# Designing a minibinder against a BON domain-containing protein

The surface this binder covers is a mostly helical patch on a BON domain-containing protein from Betaproteobacteria. The 82-residue minibinder meets it mainly with its first and fourth helices.

Target sequence: MAHQHGPGCQNRVSLKGSVTSVGIKVDDSIVTTRVKTALLSDADVKSLDIAVVTRNGEVQLSGFVDSQVQIDRANRLVEGVDGVSKVINELSIKK

Starting binder: SLSKAERRARARELAKRLLRYINAPPARSAASKNRLIDELRELMGGEENAELRRLRRLDPSNPADRRYFFAYMVDELDRLLR

Here is the predicted structure of the unmutated complex.
């Protein structure tokens, strides 16, 4: 069944293939940790007001910051984090 | 003696070092982990406590131990940077 039709296209040869959920799947807890750490490391971004939710490498940012500059910076910081495939930025300006 | 602002600046630098540690290849030495723990201890007042000793015993090559270590460090840095 290696390379046949049916369940799973390319890696149908069971979970021995390359594109499986286990060995290739992004560990959302690690990605979340990396994102939070990157935000904490930047003096211009208030990480305490930012909630981070990660699902399958897609990161949603929500909460309140002081300015649009901080929103843009947070977005760029998170986009550069290893394991992040997409950023959904829902940050708002508190003022 | 360190001011509150200096402690926060050092905590921010520690976060940068932690990020580099997280992003490095899995073959990380226990020495690198222990240096991060030493920096955290100093920011927390210099005293070794039971949780820091637990962190030192973690195996940096074990995935569950790495997750625990990262979560603990992030939580403490978040507290220091509030």
């Amino acid at each position: 069944m290696a390379h046949q039709h049916g369940p799973g296209c390319q890696n149908r040869v069971s979970l021995k293939g390359s594109v499986t959920s286990v060995g290739i799947k992004v560990d959302d807890s690690i990605v979340t940790t990396r994102v939070k750490t990157a935000l904490l490391s930047d003096a211009d971004v208030k990480s305490l007001d930012i909630a981070v939710v990660t699902r399958n490498g897609e990161v949603q940012l929500s909460g309140f910051v002081d300015s649009q500059v901080q929103i843009d910076r947070a977005n760029r910081l998170v986009e550069g984090v290893d394991g992040v495939s997409k950023v959904i930025n829902e940050l708002s300006i508190k003022k | 003696s360190l001011s509150k602002a200096e402690r926060r600046a050092r905590a921010r630098e520690l976060a940068k070092r932690l990020l580099r540690y997280i992003n490095a290849p899995p073959a990380r030495s226990a020495a690198s982990k222990n240096r991060l723990i030493d920096e955290l201890r100093e920011l927390m007042g210099g005293e070794e406590n039971a949780e820091l000793r637990r962190l030192r015993r973690l195996d940096p090559s074990n995935p569950a131990d790495r997750r625990y270590f990262f979560a603990y460090m992030v939580d403490e840095l978040d507290r220091l940077l509030r």

At the start, the binder's first helix lies along the target's Arg34, Thr37, Ala38, Ser41 and Ala43. The fourth helix covers target Ile30, Thr33, Lys36 and Leu40, and the binder's tail reaches Leu48. The structures are computer models, and the effects on binding are estimates that no experiment has tested. Every replacement is made in the binder, and each mutant is built on and compared with the running best.

## Leu81Ala

Is predicted binding preserved, improved or reduced following Leu81Ala? Reduced. Leu81, on the fourth helix, rests against the target's Leu40, whereas the alanine mutant cannot be placed on the target reliably. A methyl group probably covers too little of that hydrophobic side chain.

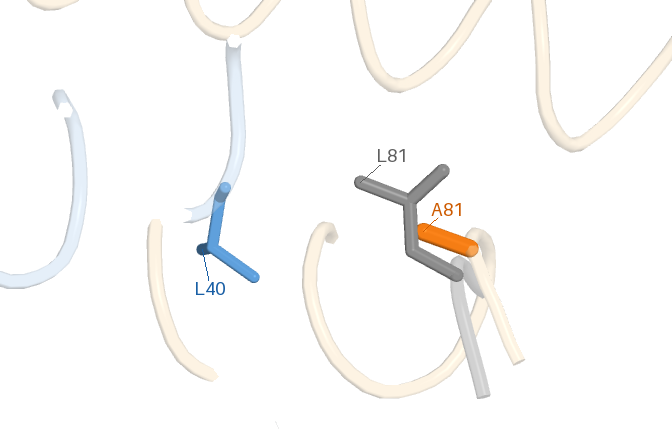
Leu81Ala overlaid on the earlier pose near target Leu40, with the old side chain gray, the new one orange and the target blue. Throughout, dashed lines are the polar contacts of just the one model drawn; a bond that most other predictions lack is treated as absent in the text.

## Leu81Phe

What is Leu81Phe likely to do to binding? Likely diminish it. Phenylalanine is hydrophobic too, yet no dependable complex emerges. Together with the alanine result, this suggests that the space beside target Leu40 suits leucine's size and shape. Leu81 stays.

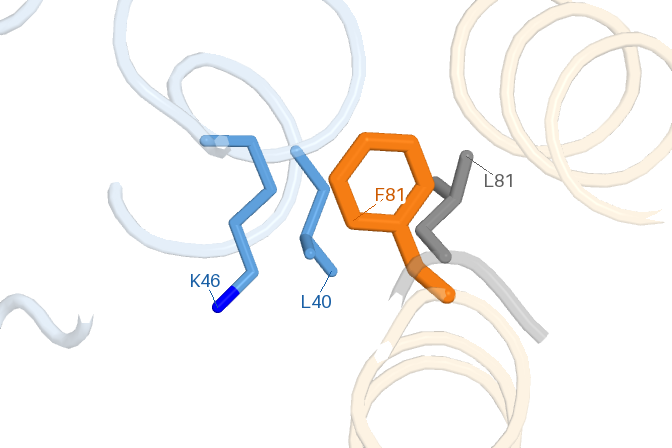
Leu81Phe near target Leu40 and Lys46.

## Asp78Glu

Is the Asp78Glu mutant predicted to weaken or strengthen association with the target? Strengthen it. Asp78, on the fourth helix, contacts target Leu40, while glutamate also reaches Leu48. The charge is unchanged, so the extra methylene probably helps by extending the nonpolar stem available to these leucines. Glu78 is carried forward.

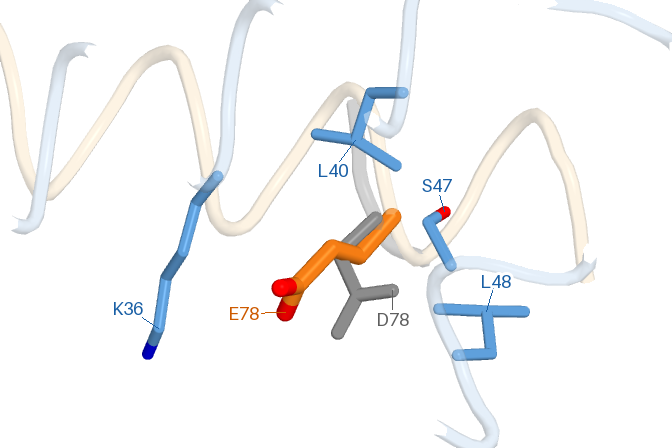
Asp78Glu near target Lys36, Leu40, Ser47 and Leu48.

## Ala71Pro

Is the Ala71Pro mutant expected to bind more tightly than the running best? No, about as tightly. Ala71, on the fourth helix, makes no lasting target contact, and proline only grazes target Thr33. Proline often disrupts helices, but the model shows little cost here. Ala71 is retained.

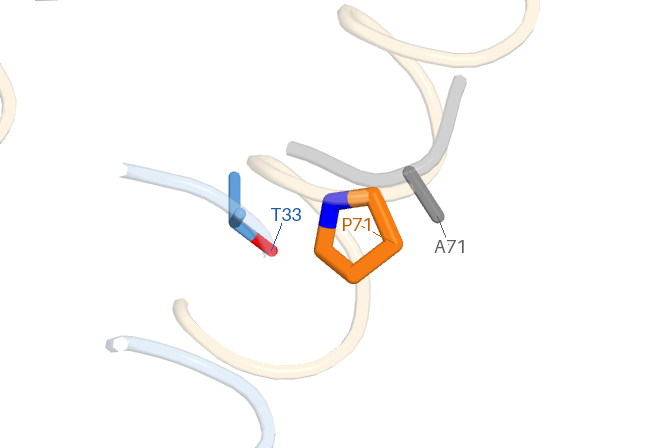
Ala71Pro near target Thr33.

## Asn23Ser/Ala24Pro

Does Asn23Ser/Ala24Pro preserve, improve or reduce modelled binding? It improves it. In the loop after the first helix, Asn23's hydrogen bond to target Arg34 gives way to serine's faint contact with target Arg34 and Asp82. Pro24 lies against Asp82, where alanine had no steady partner. Binder Ile22 also gains contact with target Thr33 and a backbone hydrogen bond to Arg34.

A stiffer, better-seated loop could explain the gain, though this mutant cannot divide the credit between its replacements. Both enter the running best.

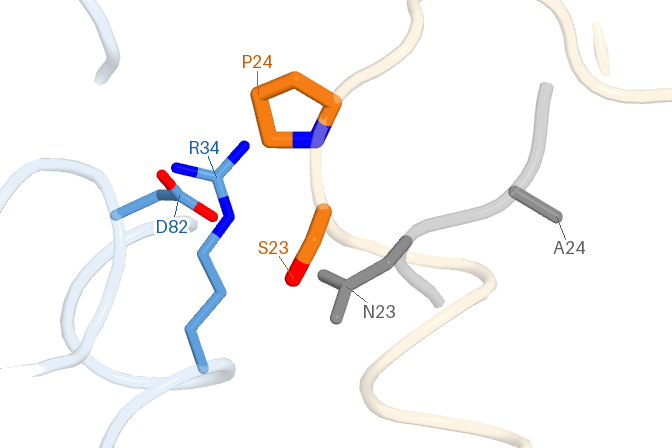
Asn23Ser/Ala24Pro near target Arg34 and Asp82.

## Ile22Thr

What is Ile22Thr likely to do to binding? Likely very little. At the end of the first helix, threonine gives up isoleucine's packing against target Thr33 and Arg34 but keeps the backbone hydrogen bond to Arg34. Binder Phe70 and Val74 pick up contacts with target Arg34 and Thr33 respectively, which may compensate. Ile22 stays.

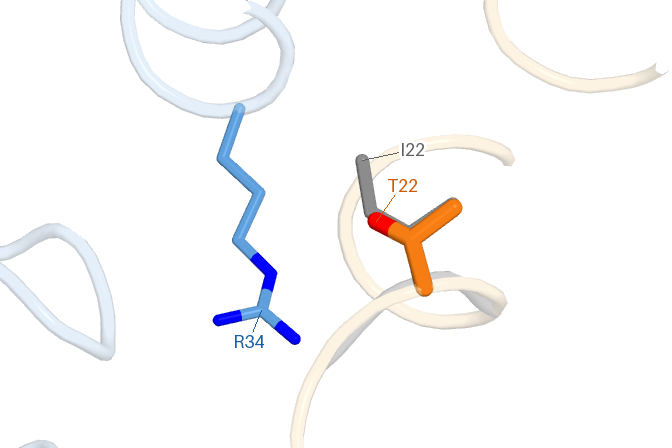
Ile22Thr near target Arg34, with the old binder overlaid on the new pose.

## Pro24Ala

Does Pro24Ala weaken or strengthen the computed association? It weakens it. Alanine loses the contact that proline makes with target Asp82. Because Ser23 is still present, this mutant isolates a contribution from Pro24, plausibly through packing, loop rigidity or both. Proline is kept.

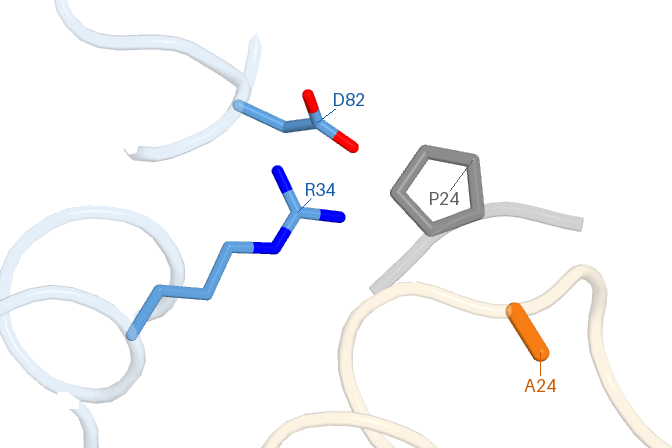
Pro24Ala near target Arg34 and Asp82.

## Glu78Asp

Is the Glu78Asp mutant predicted to bind more tightly than the running best? No, less tightly. The shorter side chain still meets target Leu40 but falls short of Leu48. This mirrors the earlier lengthening and supports the idea that reach matters here. Glu78 remains.

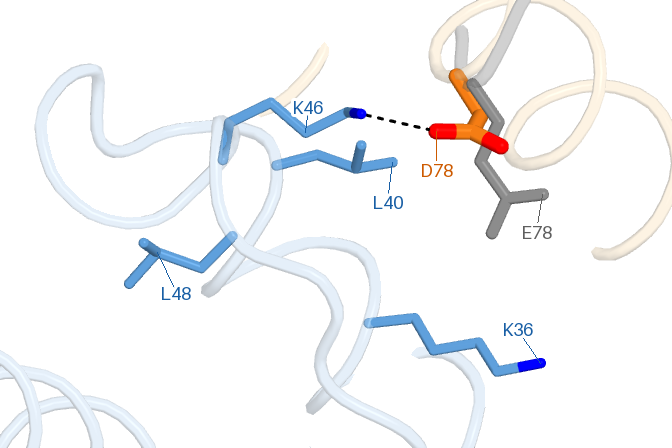
Glu78Asp near target Lys36, Leu40, Lys46 and Leu48.

## Ser23Asp

Is predicted binding preserved, improved or reduced following Ser23Asp? Greatly reduced. Where serine only brushes the target, aspartate forms a salt bridge with Arg34 but also brings its negative charge close to target Asp82. Binder Ile22 loses its backbone hydrogen bond to Arg34, and Pro24 loses its contact with Asp82. Repulsion and these losses appear to outweigh the salt bridge, so Ser23 stays.

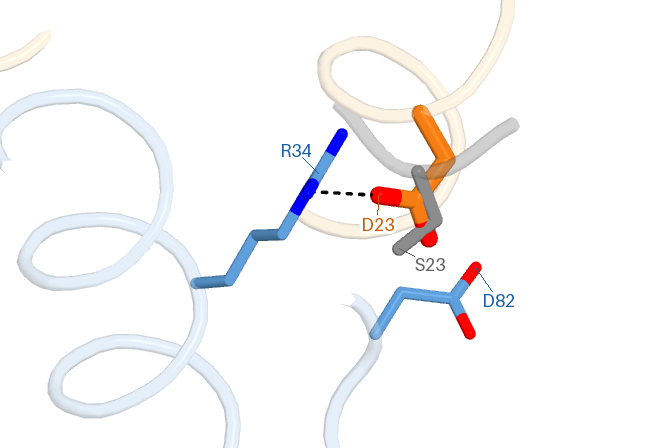
Ser23Asp near target Arg34 and Asp82.

## Ala15Tyr/Leu19Gln

What is Ala15Tyr/Leu19Gln likely to do to binding? Likely diminish it sharply. On the first helix, Ala15 nestles against target Leu40 and Ser41, and Leu19 against Arg34, Thr37 and Ala38. The mutant has no trustworthy bound arrangement. Tyrosine may crowd the interface and glutamine may be too polar, but their effects cannot be separated here. Neither is kept.

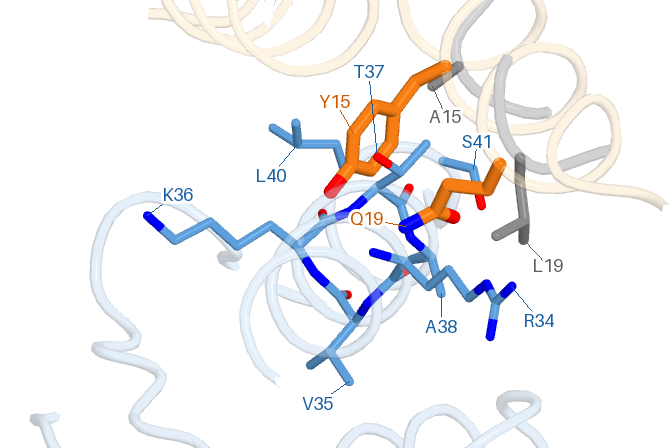
Ala15Tyr/Leu19Gln overlaid on the earlier pose, along the target stretch from Arg34 to Ser41.

## Leu19Ala

Is the Leu19Ala mutant expected to weaken or strengthen the association? Weaken it greatly. Alanine keeps contact with target Thr37 but no longer reaches Arg34 or Ala38. Leucine's branched hydrocarbon seems necessary to fill the space among these residues, and it stays.

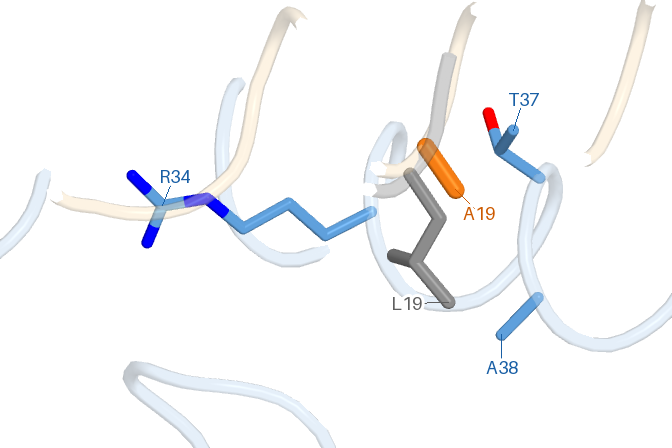
Leu19Ala near target Arg34, Thr37 and Ala38.

## Arg12Trp

Does the Arg12Trp mutant bind more tightly than the running best in the model? No, far less tightly. Like arginine, tryptophan on the first helix contacts target Ser41 and Ala43, and it adds a hydrogen bond to Ser41's backbone. However, the binder shifts. Its Glu78 gains a salt bridge with target Lys36 but leaves Leu48, and its Leu19 parts from target Arg34. The rigid ring may displace packing worth more than the new bonds. Arg12 is retained.

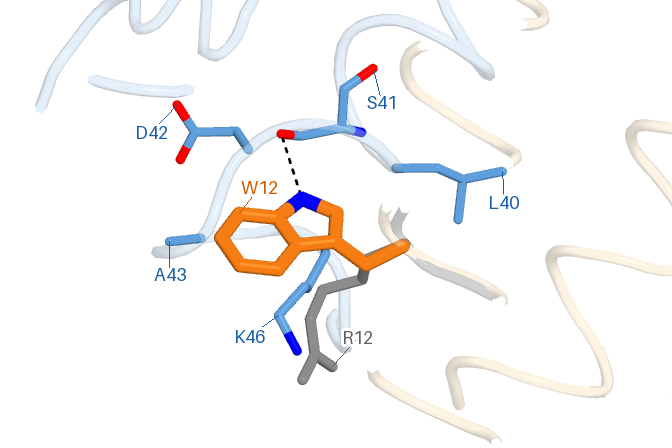
Arg12Trp near target Leu40, Ser41, Asp42, Ala43 and Lys46, with the old binder overlaid on the new pose.

## Leu77Lys

Does Leu77Lys preserve, improve or reduce computed binding? It reduces it severely. Leu77, on the fourth helix, only skims target Leu40, yet lysine leaves the binder without a well-defined placement. So light a contact hardly explains the loss. A charge may be unwelcome beside Leu40, or may unsettle the binder's own packing. Leu77 stays.

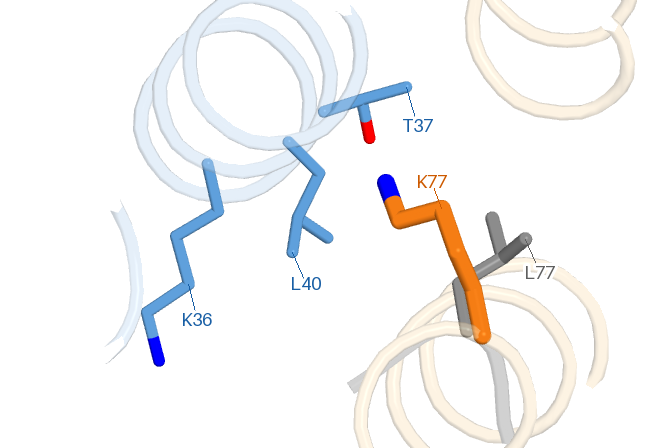
Leu77Lys overlaid on the earlier pose near target Lys36, Thr37 and Leu40.

## Ala15Val

What is Ala15Val likely to do to binding? Likely diminish it greatly. Valine adds target Thr37 to alanine's contacts with Leu40 and Ser41, and binder Arg12 gains a hydrogen bond to Leu40's backbone. But binder Lys16, Leu18 and Val74 lose their contacts with target Ser41, Thr37 and Lys36 respectively. Even this modest extra bulk seems to wedge the surfaces apart, and alanine is kept.

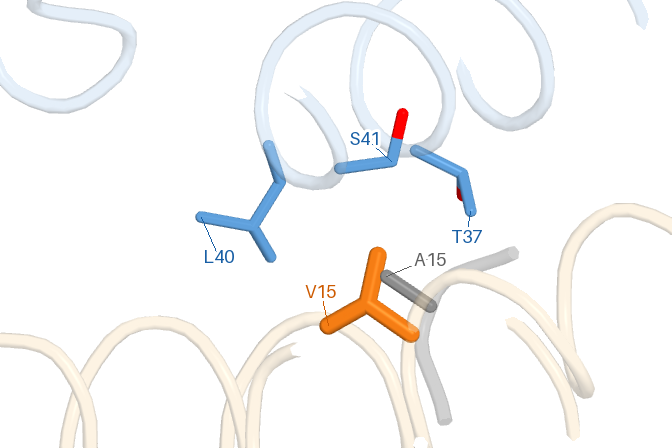
Ala15Val near target Thr37, Leu40 and Ser41.

## Ala15Lys

Does Ala15Lys weaken or strengthen the predicted association? It weakens it greatly. With lysine in alanine's snug place against target Leu40 and Ser41, no credible complex forms in the model. Burying a charge may add to the cost, but size is the simplest explanation shared with valine and the tyrosine-containing mutant. Ala15 remains.

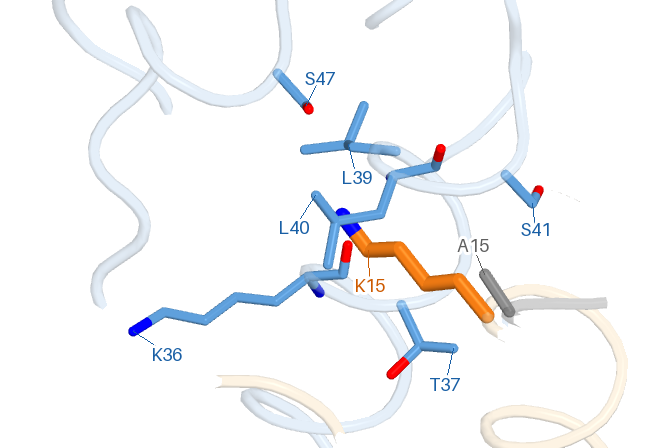
Ala15Lys overlaid on the earlier pose near target Lys36, Thr37, Leu39, Leu40, Ser41 and Ser47.

## Leu77Ile

Is the Leu77Ile mutant expected to bind more tightly than the running best? No, about as tightly. Isoleucine sits more fully against target Leu40 than leucine does, while binder Val74 loses contact with target Lys36. Set beside the lysine result, this suggests that hydrophobic character matters more here than exact branching. Leucine is retained.

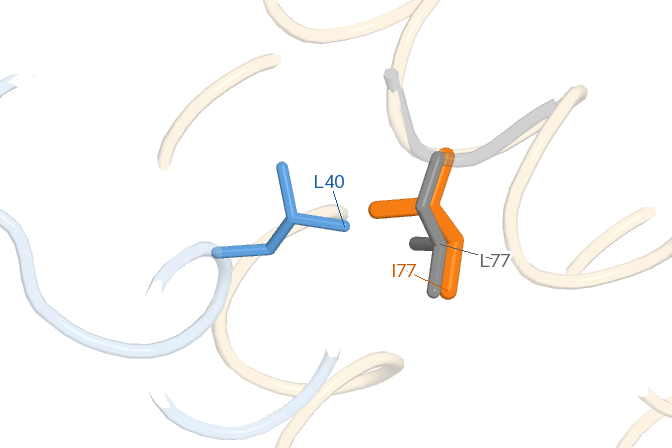
Leu77Ile near target Leu40.

## Leu55Ala

Is predicted binding preserved, improved or reduced following Leu55Ala? Improved. Position 55 lies on the third helix, and neither leucine nor alanine there has a persistent target contact. The contacts therefore do not explain the gain, although an indirect effect on the binder's fold is possible. Ala55 joins the running best.

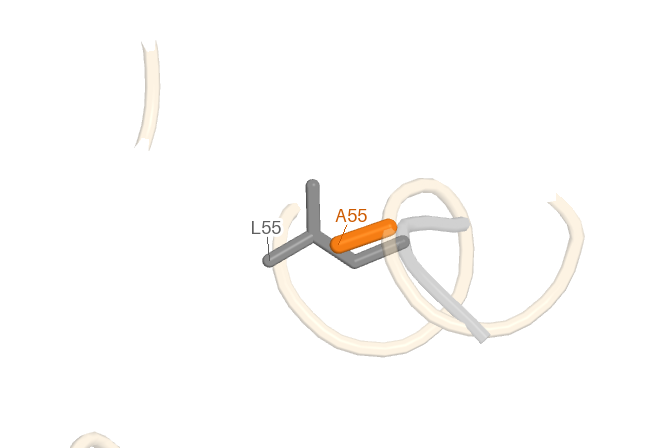
Leu55Ala, with no target residue close enough to be drawn.

## Pro24Ala/Glu78Asp

What is Pro24Ala/Glu78Asp likely to do to binding? Likely diminish it greatly. Pro24 now rests on target Arg34 as well as Asp82, and alanine holds on to neither. Aspartate at 78 keeps target Leu40 but loses Leu48. Each reversion lowered predicted binding on its own earlier, so both probably contribute. Pro24 and Glu78 stay.

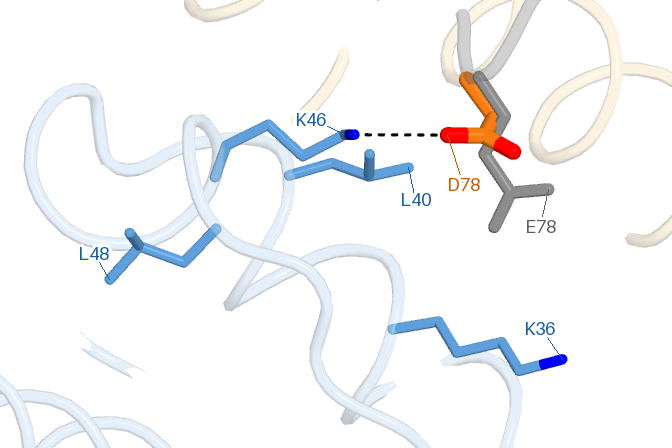
The Glu78Asp replacement of this mutant, near target Lys36, Leu40, Lys46 and Leu48.

## Leu77Ile with Ala55 present

Does Leu77Ile weaken or strengthen the modelled association in this background? It does neither appreciably. Here isoleucine, like leucine, makes only glancing contact with target Leu40. The two hydrophobic side chains again look interchangeable, and Leu77 stays.

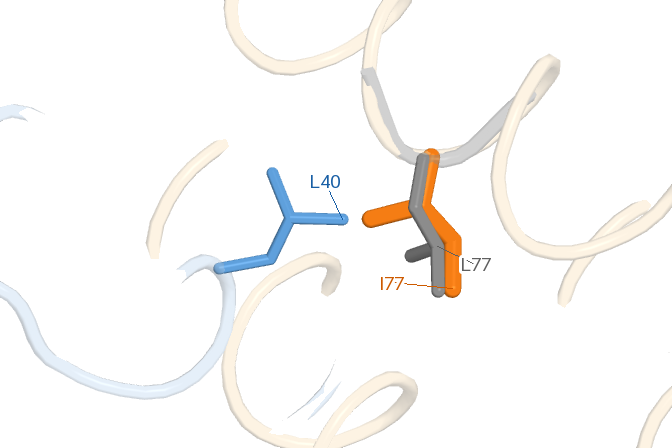
Leu77Ile near target Leu40.

## The best design and what the target favors

The best design carries Asn23Ser/Ala24Pro/Leu55Ala/Asp78Glu. It is predicted to bind far better than the starting binder, with a confidently modelled interface.

Final binder: SLSKAERRARARELAKRLLRYISPPPARSAASKNRLIDELRELMGGEENAELRRARRLDPSNPADRRYFFAYMVDELERLLR

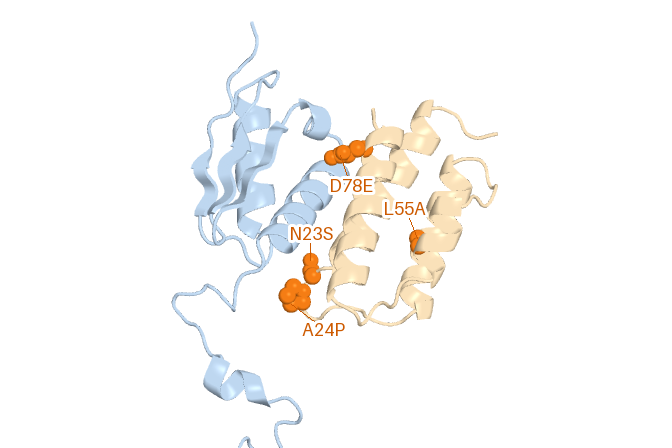
The whole final complex, with the target pale blue, the binder pale orange and side chains that differ from the start as orange spheres.

On the binder's first helix, the predictions favor a small alanine at 15 against target Leu40 and Ser41, leucine at 19 among target Arg34, Thr37 and Ala38, and flexible arginine over tryptophan at 12. Position 22 accepts isoleucine or threonine, both keeping the backbone hydrogen bond to target Arg34. In the loop, they favor neutral serine over aspartate at 23, and proline at 24 against target Arg34 and Asp82.

On the fourth helix, they favor surrounding target Leu40 with leucine at 81, leucine or isoleucine at 77, and glutamate at 78, which is long enough to reach target Leu48. Binder Lys16, Leu18, Phe70 and Val74 also line the interface but were never varied. Alanine at 55 is favored for reasons that remain unclear.

The predictions argue against adding bulk at 15, shortening the side chain at 19 or 78, swapping Leu81 for alanine or phenylalanine, and placing a positive charge at 77 or a negative one beside target Asp82. A new hydrogen bond or salt bridge is not expected to help if it costs the surrounding packing.